Client: The target is a lysozyme inhibitor LprI-like N-terminal domain-containing protein from an unclassified Sphingomonas.

Target sequence: MLIAGGLGSAPVAAGAQQDVTTGFSRAYQACIIYGETHNTIAIPQSECDARELRAQDARLNTAYKAVVARLSPARKADLRTDERNWILARDHKCAKLPDPDLTTECKINETIKRTAYLRRYK

Starting minibinder: SDEELEKAIEKVKKLAEKFVKKVGPEKIPNGMKLKYNNINGYDVDARLYKGKKPTEVYVKLPVFKGDELKSIVIFKIDLKKQ

Folding the sequences together gives this model.
């Protein structure tokens, strides 16, 4: 059973306007809701997903760089290997789903979870 | 709360399973939409996808509280054992 419901909540920061409770960006939520309800200039949900995956990849990269900046050389090397392996595992797992929409949303979920993990990395 | 969210997700999973069992997975068109409103205070715009086997359906559950997207759950229903 594939369950991609990991709620990778980031720690709440001052100015709690971020998507801290769900991990999804406000732009993604607006994109999905607008496409469902307004139907005037339709942005397909696949485009909402593509935009969100790009945003979540950027947040992951930021979290990764922040951890790397504070690690010893040996721990940097270990984390780099782990991150590369994690990316391959995410892509492999999500590629098994029968529809491109599901694949992209699987990657969004996994990426949010990984970013949360990196933000708590010791 | 996370507990209420989990309960809502479980309720919707059961409803989706009942629907798939009643209709038959082979008769469900790819991308079919189902709306489940006010399940423990959550709204779910479910979407169903054909799996690789004729007895499989994948279900996507974007779960909303008002305008806030709380979770997207993806799971498989396979009726070949039923």
């Amino acid at each position: 059973m594939l369950i991609a419901g990991g709620l990778g909540s980031a720690p709440v920061a001052a100015g709690a306007q971020q998507d801290v409770t769900t991990g999804f960006s406000r732009a993604y939520q607006a994109c999905i809701i607008y496409g469902e309800t307004h139907n005037t200039i339709a942005i397909p949900q696949s485009e909402c997903d593509a935009r969100e995956l790009r945003a979540q990849d950027a947040r992951l990269n930021t979290a990764y760089k922040a951890v790397v900046a504070r690690l010893s050389p040996a721990r940097k090397a270990d984390l780099r290997t782990d991150e590369r392996n994690w990316i391959l595992a995410r892509d492999h797992k999500c590629a098994k789903l029968p529809d491109p929409d599901l694949t992209t949303e699987c990657k969004i979920n996994e990426t949010i979870k990984r970013t949360a993990y990196l933000r708590r990395y010791k | 709360s996370d507990e209420e969210l989990e309960k809502a997700i479980e309720k919707v999973k059961k409803l989706a399973e009942k629907f798939v069992k009643k209709v038959g997975p082979e008769k469900i068109p790819n991308g079919m939409k189902l709306k489940y409103n006010n399940i423990n205070g959550y709204d779910v715009d479910a979407r169903l996808y054909k799996g690789k086997k004729p007895t499989e359906v994948y279900v996507k559950l974007p779960v909303f509280k008002g305008d806030e997207l709380k979770s997207i759950v993806i799971f498989k229903i396979d009726l070949k054992k039923q």

Consultant: Every structure and binding change here is a computational prediction, unconfirmed by measurement.

Client: The first step is L69W. In strand 4, the binder's Leu69 rests against target Phe24, Tyr28 and Gln29, with a backbone hydrogen bond to Gln29. Any binding penalty?

Consultant: Yes, a large predicted penalty. The variant cannot be placed reliably on the target, so its contacts are unknown. Tryptophan may be too bulky for this spot. The starting design remains the reference, our best so far.

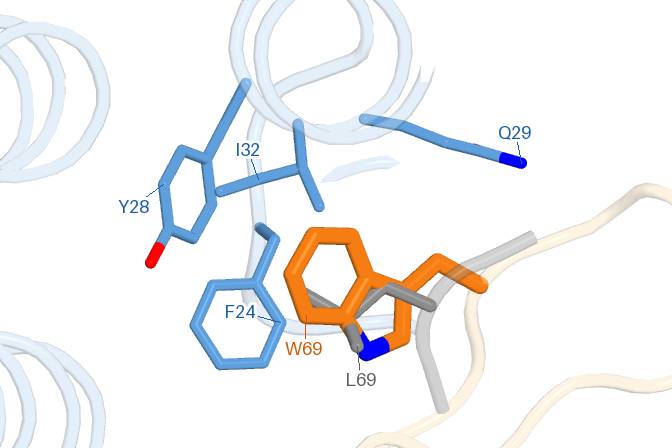
L69W beside target Phe24, Tyr28, Gln29 and Ile32, with the old side chain gray, the new one orange and target residues blue. Here and below, any dashes link polar atoms that lie close in one sampled model; the discussion ignores those that don't recur across predictions.

Client: Next is K52P/K70L. The binder's loop residue Lys52 grazes target Lys96, and Lys70 in strand 4 brushes target Thr21, Thr22 and Phe24. Does the pair impair binding?

Consultant: No, predicted binding is left intact. The binder shifts, with Pro52 grazing target Pro98 and Leu70 meeting target Thr22. These contacts look peripheral, and neither mutation is kept.

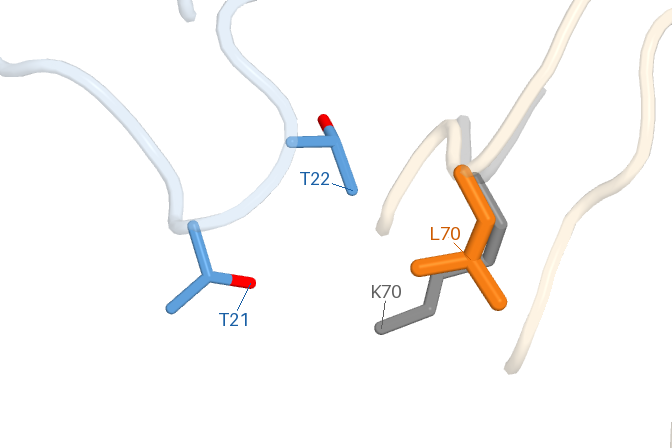
K70L with target Thr21 and Thr22.

Client: In strand 2, the binder's Asp45 has no stable target contact, while its loop residue Asp67 touches target Ile33. Can D45I/D67E out-bind the reference?

Consultant: Yes, it is predicted to, and it becomes the reference. Ile45 lies against target Glu36, while Glu67 only skims target Gln29 and Ile33. As the binder resettles, its Tyr49 gains a hydrogen bond to target Asp101, and its Lys60 a salt bridge to target Asp49. Removing a negative charge near Glu36 may help, but neither mutation can be credited alone.

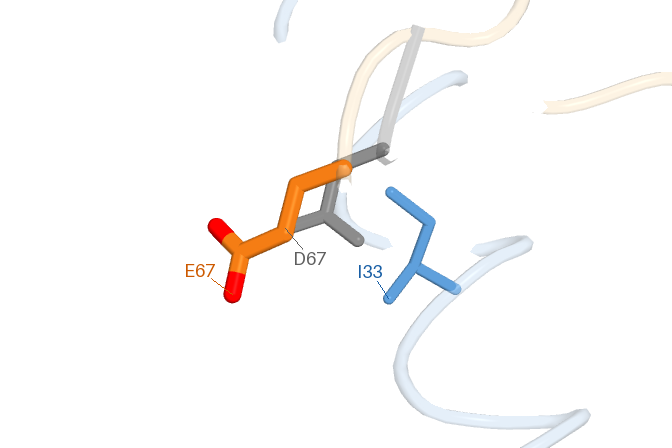
D67E with target Ile33.

Client: The binder's Tyr42, in strand 2, makes no lasting contact with the target. Does Y42F outperform the reference at binding?

Consultant: No, it underperforms in the prediction and is dropped. The pose moves, but Phe42 makes no lasting contact either, so the contacts don't explain the loss.

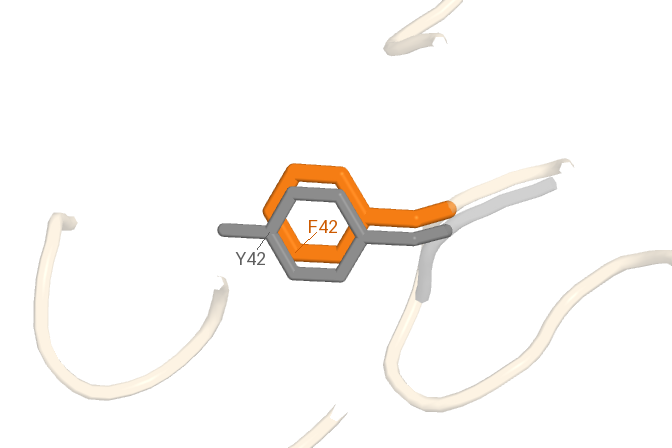
Y42F, with no target residue close enough to be drawn.

Client: In strand 3, the binder's Phe64 sits against target Ile32 and Ile33. Any binding penalty from F64Q?

Consultant: Yes, a heavy computed penalty. Gln64 retains only Ile33, and the binder shifts. Its Lys60 gains a hydrogen bond to target Gln45 but loses target Asp49, and its Tyr49 lets go of target Asp101. A long polar side chain probably suits this greasy patch poorly, and the wider disturbance may add to the cost. Phe64 stays.

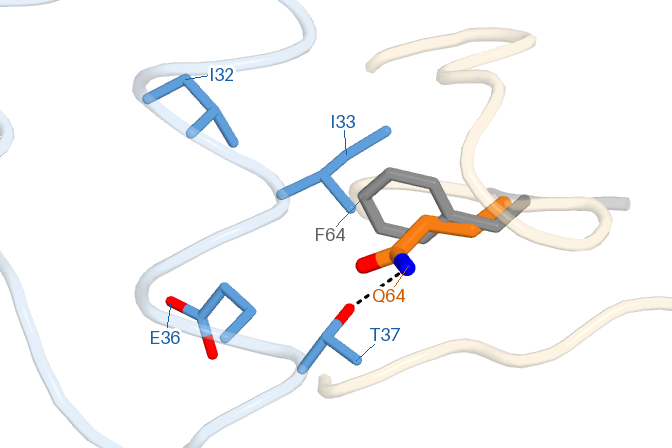
F64Q with target Ile32, Ile33, Glu36 and Thr37.

Client: The binder's Lys60, in strand 3, forms salt bridges with target Asp49 and Glu105. Does K60S impair binding?

Consultant: No, it improves predicted binding and gives us a new reference. Ser60 hydrogen-bonds to target Glu105. In the adjusted pose, the binder's Arg47 trades its salt bridge with target Glu36 for one with Glu105 and leans on target Gln45, while the binder's Lys33 meets Glu36. A few other contacts lapse. The small serine plausibly makes room for the arginine to take over the charge pairing.

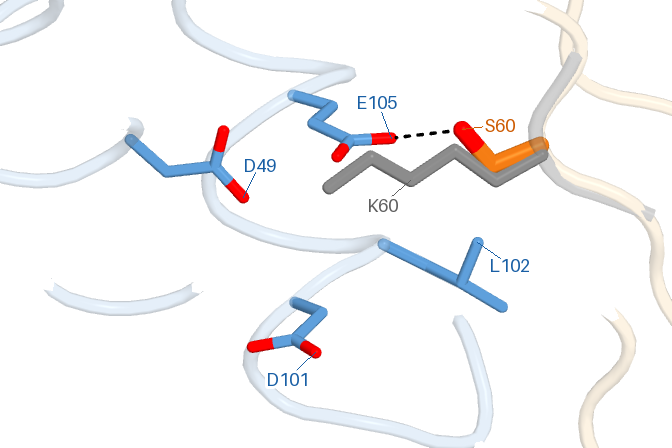
K60S with target Asp49, Asp101, Leu102 and Glu105.

Client: Back to the binder's Phe64, still against target Ile32 and Ile33. Can F64T out-bind the reference?

Consultant: No, the prediction is a tie, so Phe64 remains. Thr64 touches only Ile33. With a shift in pose, the binder's Arg47 gains a hydrogen bond to target Gln45 and its Glu67 leaves Ile33. Glutamine also lost Ile32, so that alone cannot explain its penalty. Threonine's compact shape and methyl group may fit better, though the reference has also changed since then.

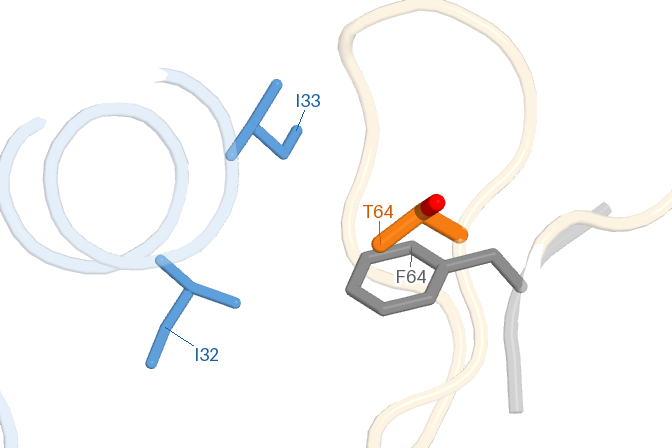
F64T with target Ile32 and Ile33.

Client: The binder's Arg47, in strand 2, touches target Gln45 and pairs with Glu105. Its Glu68, in strand 4, skims target Thr21, Thr22 and Gln29. Does R47E/E68Q outperform the reference?

Consultant: No, it is expected to underperform and is set aside. Gln68 hydrogen-bonds to target Asp19 and Glu47 to target Gln45, but Glu47 also brings a negative charge close to target Asp101 and Glu105. Replacing attraction with repulsion is the likely cause, although the two mutations aren't separated.

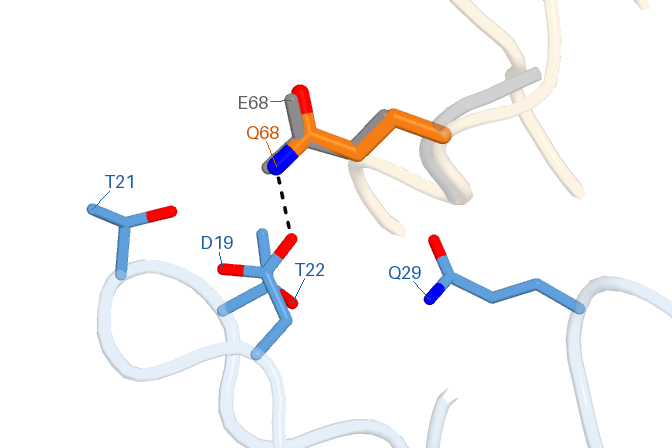
E68Q with target Asp19, Thr21, Thr22 and Gln29.

Client: In strand 1, the binder's Lys33 forms a salt bridge with target Glu36, and its Ser60 hydrogen-bonds to target Glu105. Any binding penalty from K33H/S60F?

Consultant: Yes, a steep one in the model, so neither is kept. His33 hardly reaches Glu36, and Phe60 presses against Glu105 without a hydrogen bond. The binder moves, and its Arg47 loses the salt bridge to Glu105. Poorer pairing with these acidic residues probably hurts, but either mutation could be responsible.

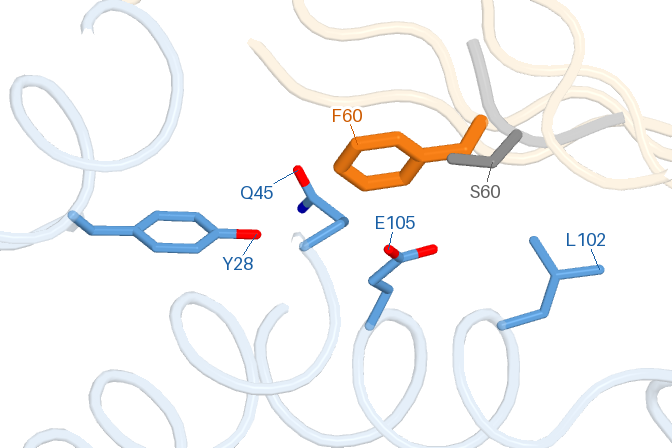
S60F with target Tyr28, Gln45, Leu102 and Glu105.

Client: In strand 4, the binder's Ile74 nestles against target Leu97, Glu105 and Cys106. Does I74V impair binding?

Consultant: Yes, predicted binding is badly impaired, and Ile74 stays. Val74 makes only glancing contact with target Leu102 and Glu105. It is just one carbon smaller, but that reach seems necessary to fill the space by Leu97 and Cys106.

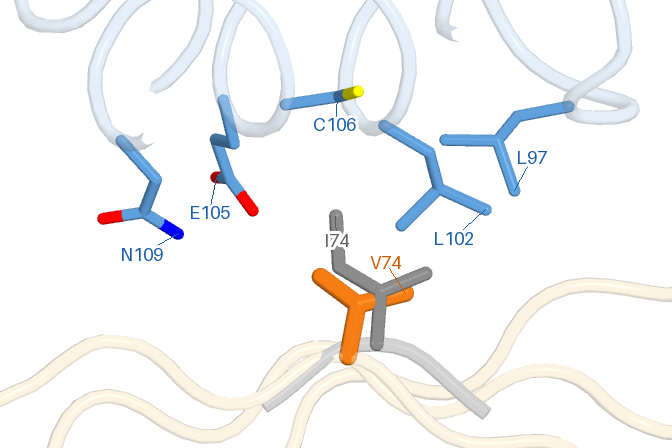
I74V with target Leu97, Leu102, Glu105, Cys106 and Asn109.

Client: The binder's Arg47 still touches target Gln45 and pairs with Glu105. Can R47K out-bind the reference?

Consultant: No, they tie in the prediction, and arginine is retained. Lys47 gives up Gln45 but preserves the salt bridge. Together with the glutamate variant, this suggests that positive charge matters more here than exact shape.

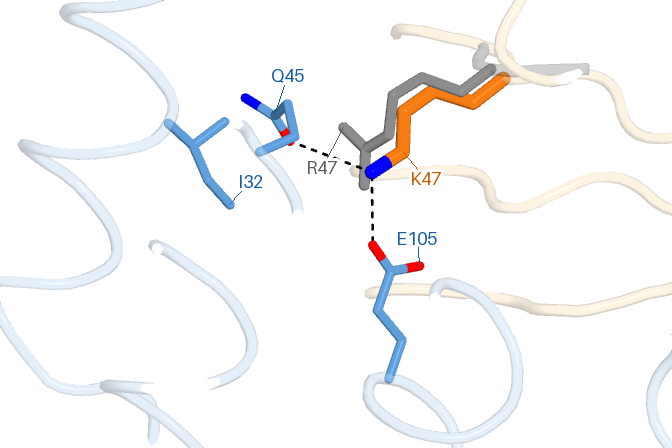
R47K with target Ile32, Gln45 and Glu105.

Client: The binder's Pro62, in strand 3, has no consistent target contact. Does P62F outperform the reference?

Consultant: Yes, it is predicted to outperform, and it becomes the reference. Phe62 reaches target Tyr28, Ile32, Gln45 and Glu105. As the pose adjusts, the binder's Phe64 picks up target Gln29 and its Glu67 target Tyr34. Its Arg47 exchanges the Glu105 salt bridge for a hydrogen bond to Gln45, and its Lys52 loses a hydrogen bond to the backbone of target Lys96. Filling unused space with a large hydrophobic group apparently outweighs the losses.

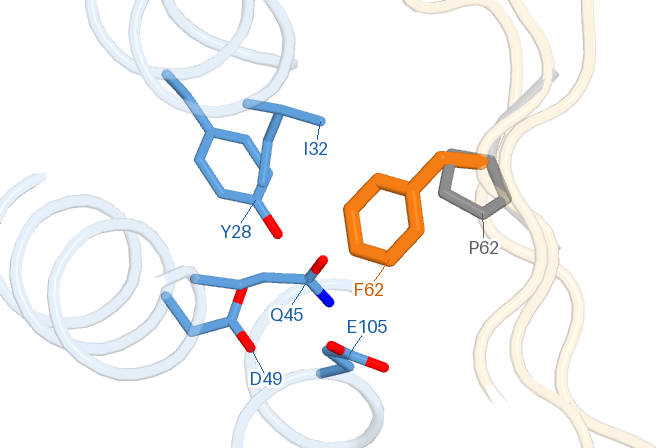
P62F with target Tyr28, Ile32, Gln45, Asp49 and Glu105.

Client: With the binder's Phe62 now against target Tyr28, Ile32, Gln45 and Glu105, is there any binding penalty from F62M?

Consultant: None is predicted, and no bonus either. Met62 holds Ile32 and Gln45. The binder's contacts from Phe64 to target Gln29 and from Glu67 to target Tyr34 lapse, while its Lys35 and Ile45 engage target Glu36. Hydrophobic bulk seems sufficient without a ring. The reference keeps Phe62.

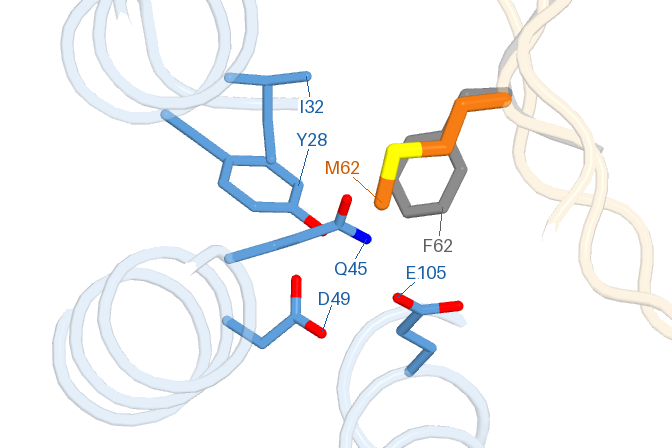
F62M with target Tyr28, Ile32, Gln45, Asp49 and Glu105.

Client: The binder's loop residue Glu67 touches target Ile33 and hydrogen-bonds to target Tyr34. Does E67L impair binding?

Consultant: No, modelled binding is left intact. Leu67 contacts Ile33 alone, and the binder's Phe64 slips off target Gln29. The hydrogen bond to Tyr34 looks dispensable, perhaps because water can replace it. Without a gain, Glu67 stays.

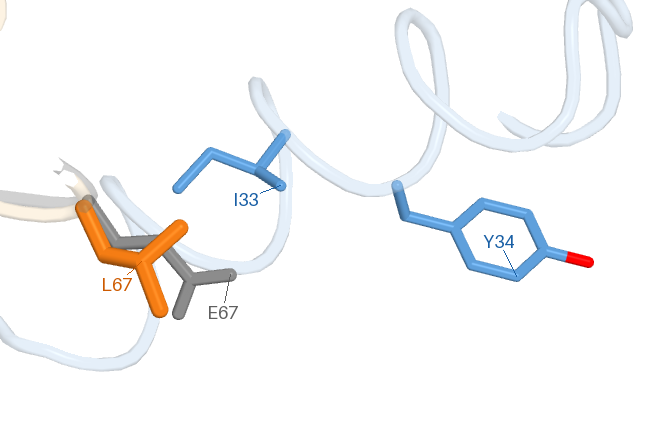
E67L with target Ile33 and Tyr34.

Client: In strand 4, the binder's Ile72 lies against target Phe24 and Tyr28, and its backbone hydrogen-bonds to target Asn109. Can I72V out-bind the reference?

Consultant: No, it is computed to tie and isn't adopted. Val72 loses Tyr28, and the binder's Phe62 and Glu67 ease away from target Gln45 and Tyr34, respectively. Phe24 and the backbone bond are preserved, which may be why shortening is tolerated here, unlike at binder position 74.

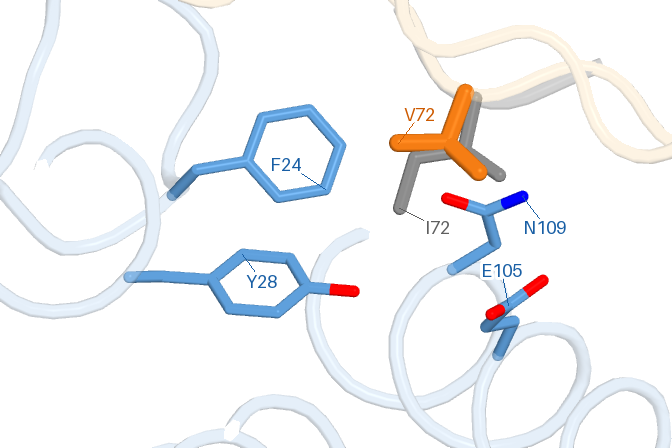
I72V with target Phe24, Tyr28, Glu105 and Asn109.

Client: The binder's Tyr49, in strand 2, rests on target Asp99, Asp101 and Leu102, hydrogen-bonding to Asp101. Does Y49F outperform the reference?

Consultant: No, they are predicted to perform alike, so Tyr49 remains. Phe49 keeps Asp99 and Leu102 but loses Asp101. The binder's Phe62 and Phe64 also release target Gln45 and Gln29, respectively. The hydroxyl seems to add little beyond what the ring provides.

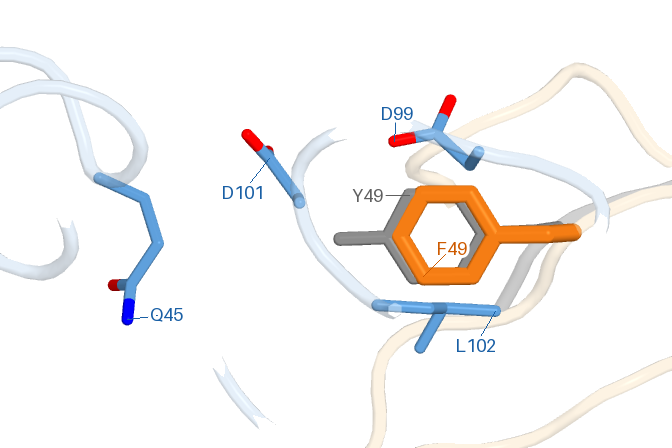
Y49F with target Gln45, Asp99, Asp101 and Leu102.

Client: The binder's Tyr49 has those same contacts, and its Glu68 hydrogen-bonds to target Thr21. Any binding penalty from Y49F/E68K?

Consultant: Neither penalty nor bonus is predicted, and the reference stands. Phe49 again touches target Asp99 and Leu102. Lys68 keeps the Thr21 bond and adds a salt bridge to target Asp19, while the binder's Arg47 switches from target Gln45 to Glu105. Since Y49F alone also tied, the new Asp19 pairing appears to contribute little.

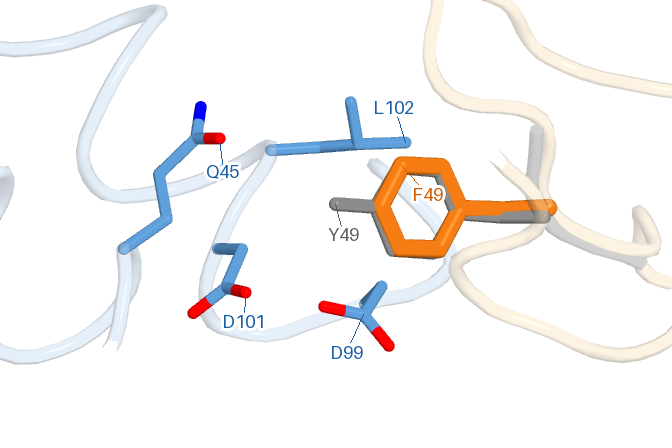
Y49F with target Gln45, Asp99, Asp101 and Leu102.

Client: Which design is best overall?

Consultant: The one carrying D45I/K60S/P62F/D67E. It is predicted to bind far better than the starting design, with a confidently modelled interface.

Final sequence: SDEELEKAIEKVKKLAEKFVKKVGPEKIPNGMKLKYNNINGYDVIARLYKGKKPTEVYVSLFVFKGEELKSIVIFKIDLKKQ

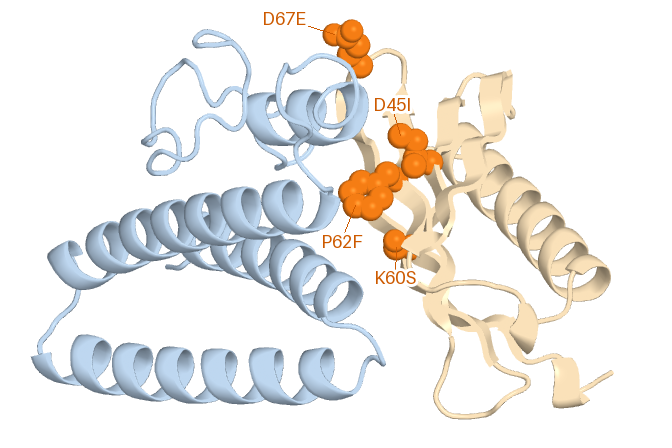
The whole final complex, with the target pale blue, the binder pale orange and side chains that differ from the start as orange spheres.

Client: What does this target want from a binder?

Consultant: The predictions favor well-fitted hydrophobic side chains on the binder's strands. That means Leu69 against target Phe24, Tyr28 and Gln29, Ile74 against target Leu97, Leu102 and Cys106, and phenylalanine or methionine at position 62, by target Ile32 and Gln45. Binder position 64 accepts phenylalanine or threonine, 72 isoleucine or valine, and 49 tyrosine or phenylalanine. The binder's Tyr58 covers target Leu97, Pro98 and Leu102, but was never varied.

Near target Asp101 and Glu105, they favor a positive charge at binder position 47 and a small hydrogen-bonding residue at 60. The binder's Lys33 offers target Glu36 a complementary charge, while binder positions 67 and 68 look permissive.

They argue against tryptophan at binder position 69, valine at 74, glutamine at 64 and, for unclear reasons, phenylalanine at 42. Glutamate at 47, histidine at 33 and phenylalanine at 60 are also suspect, though each appears only alongside another mutation.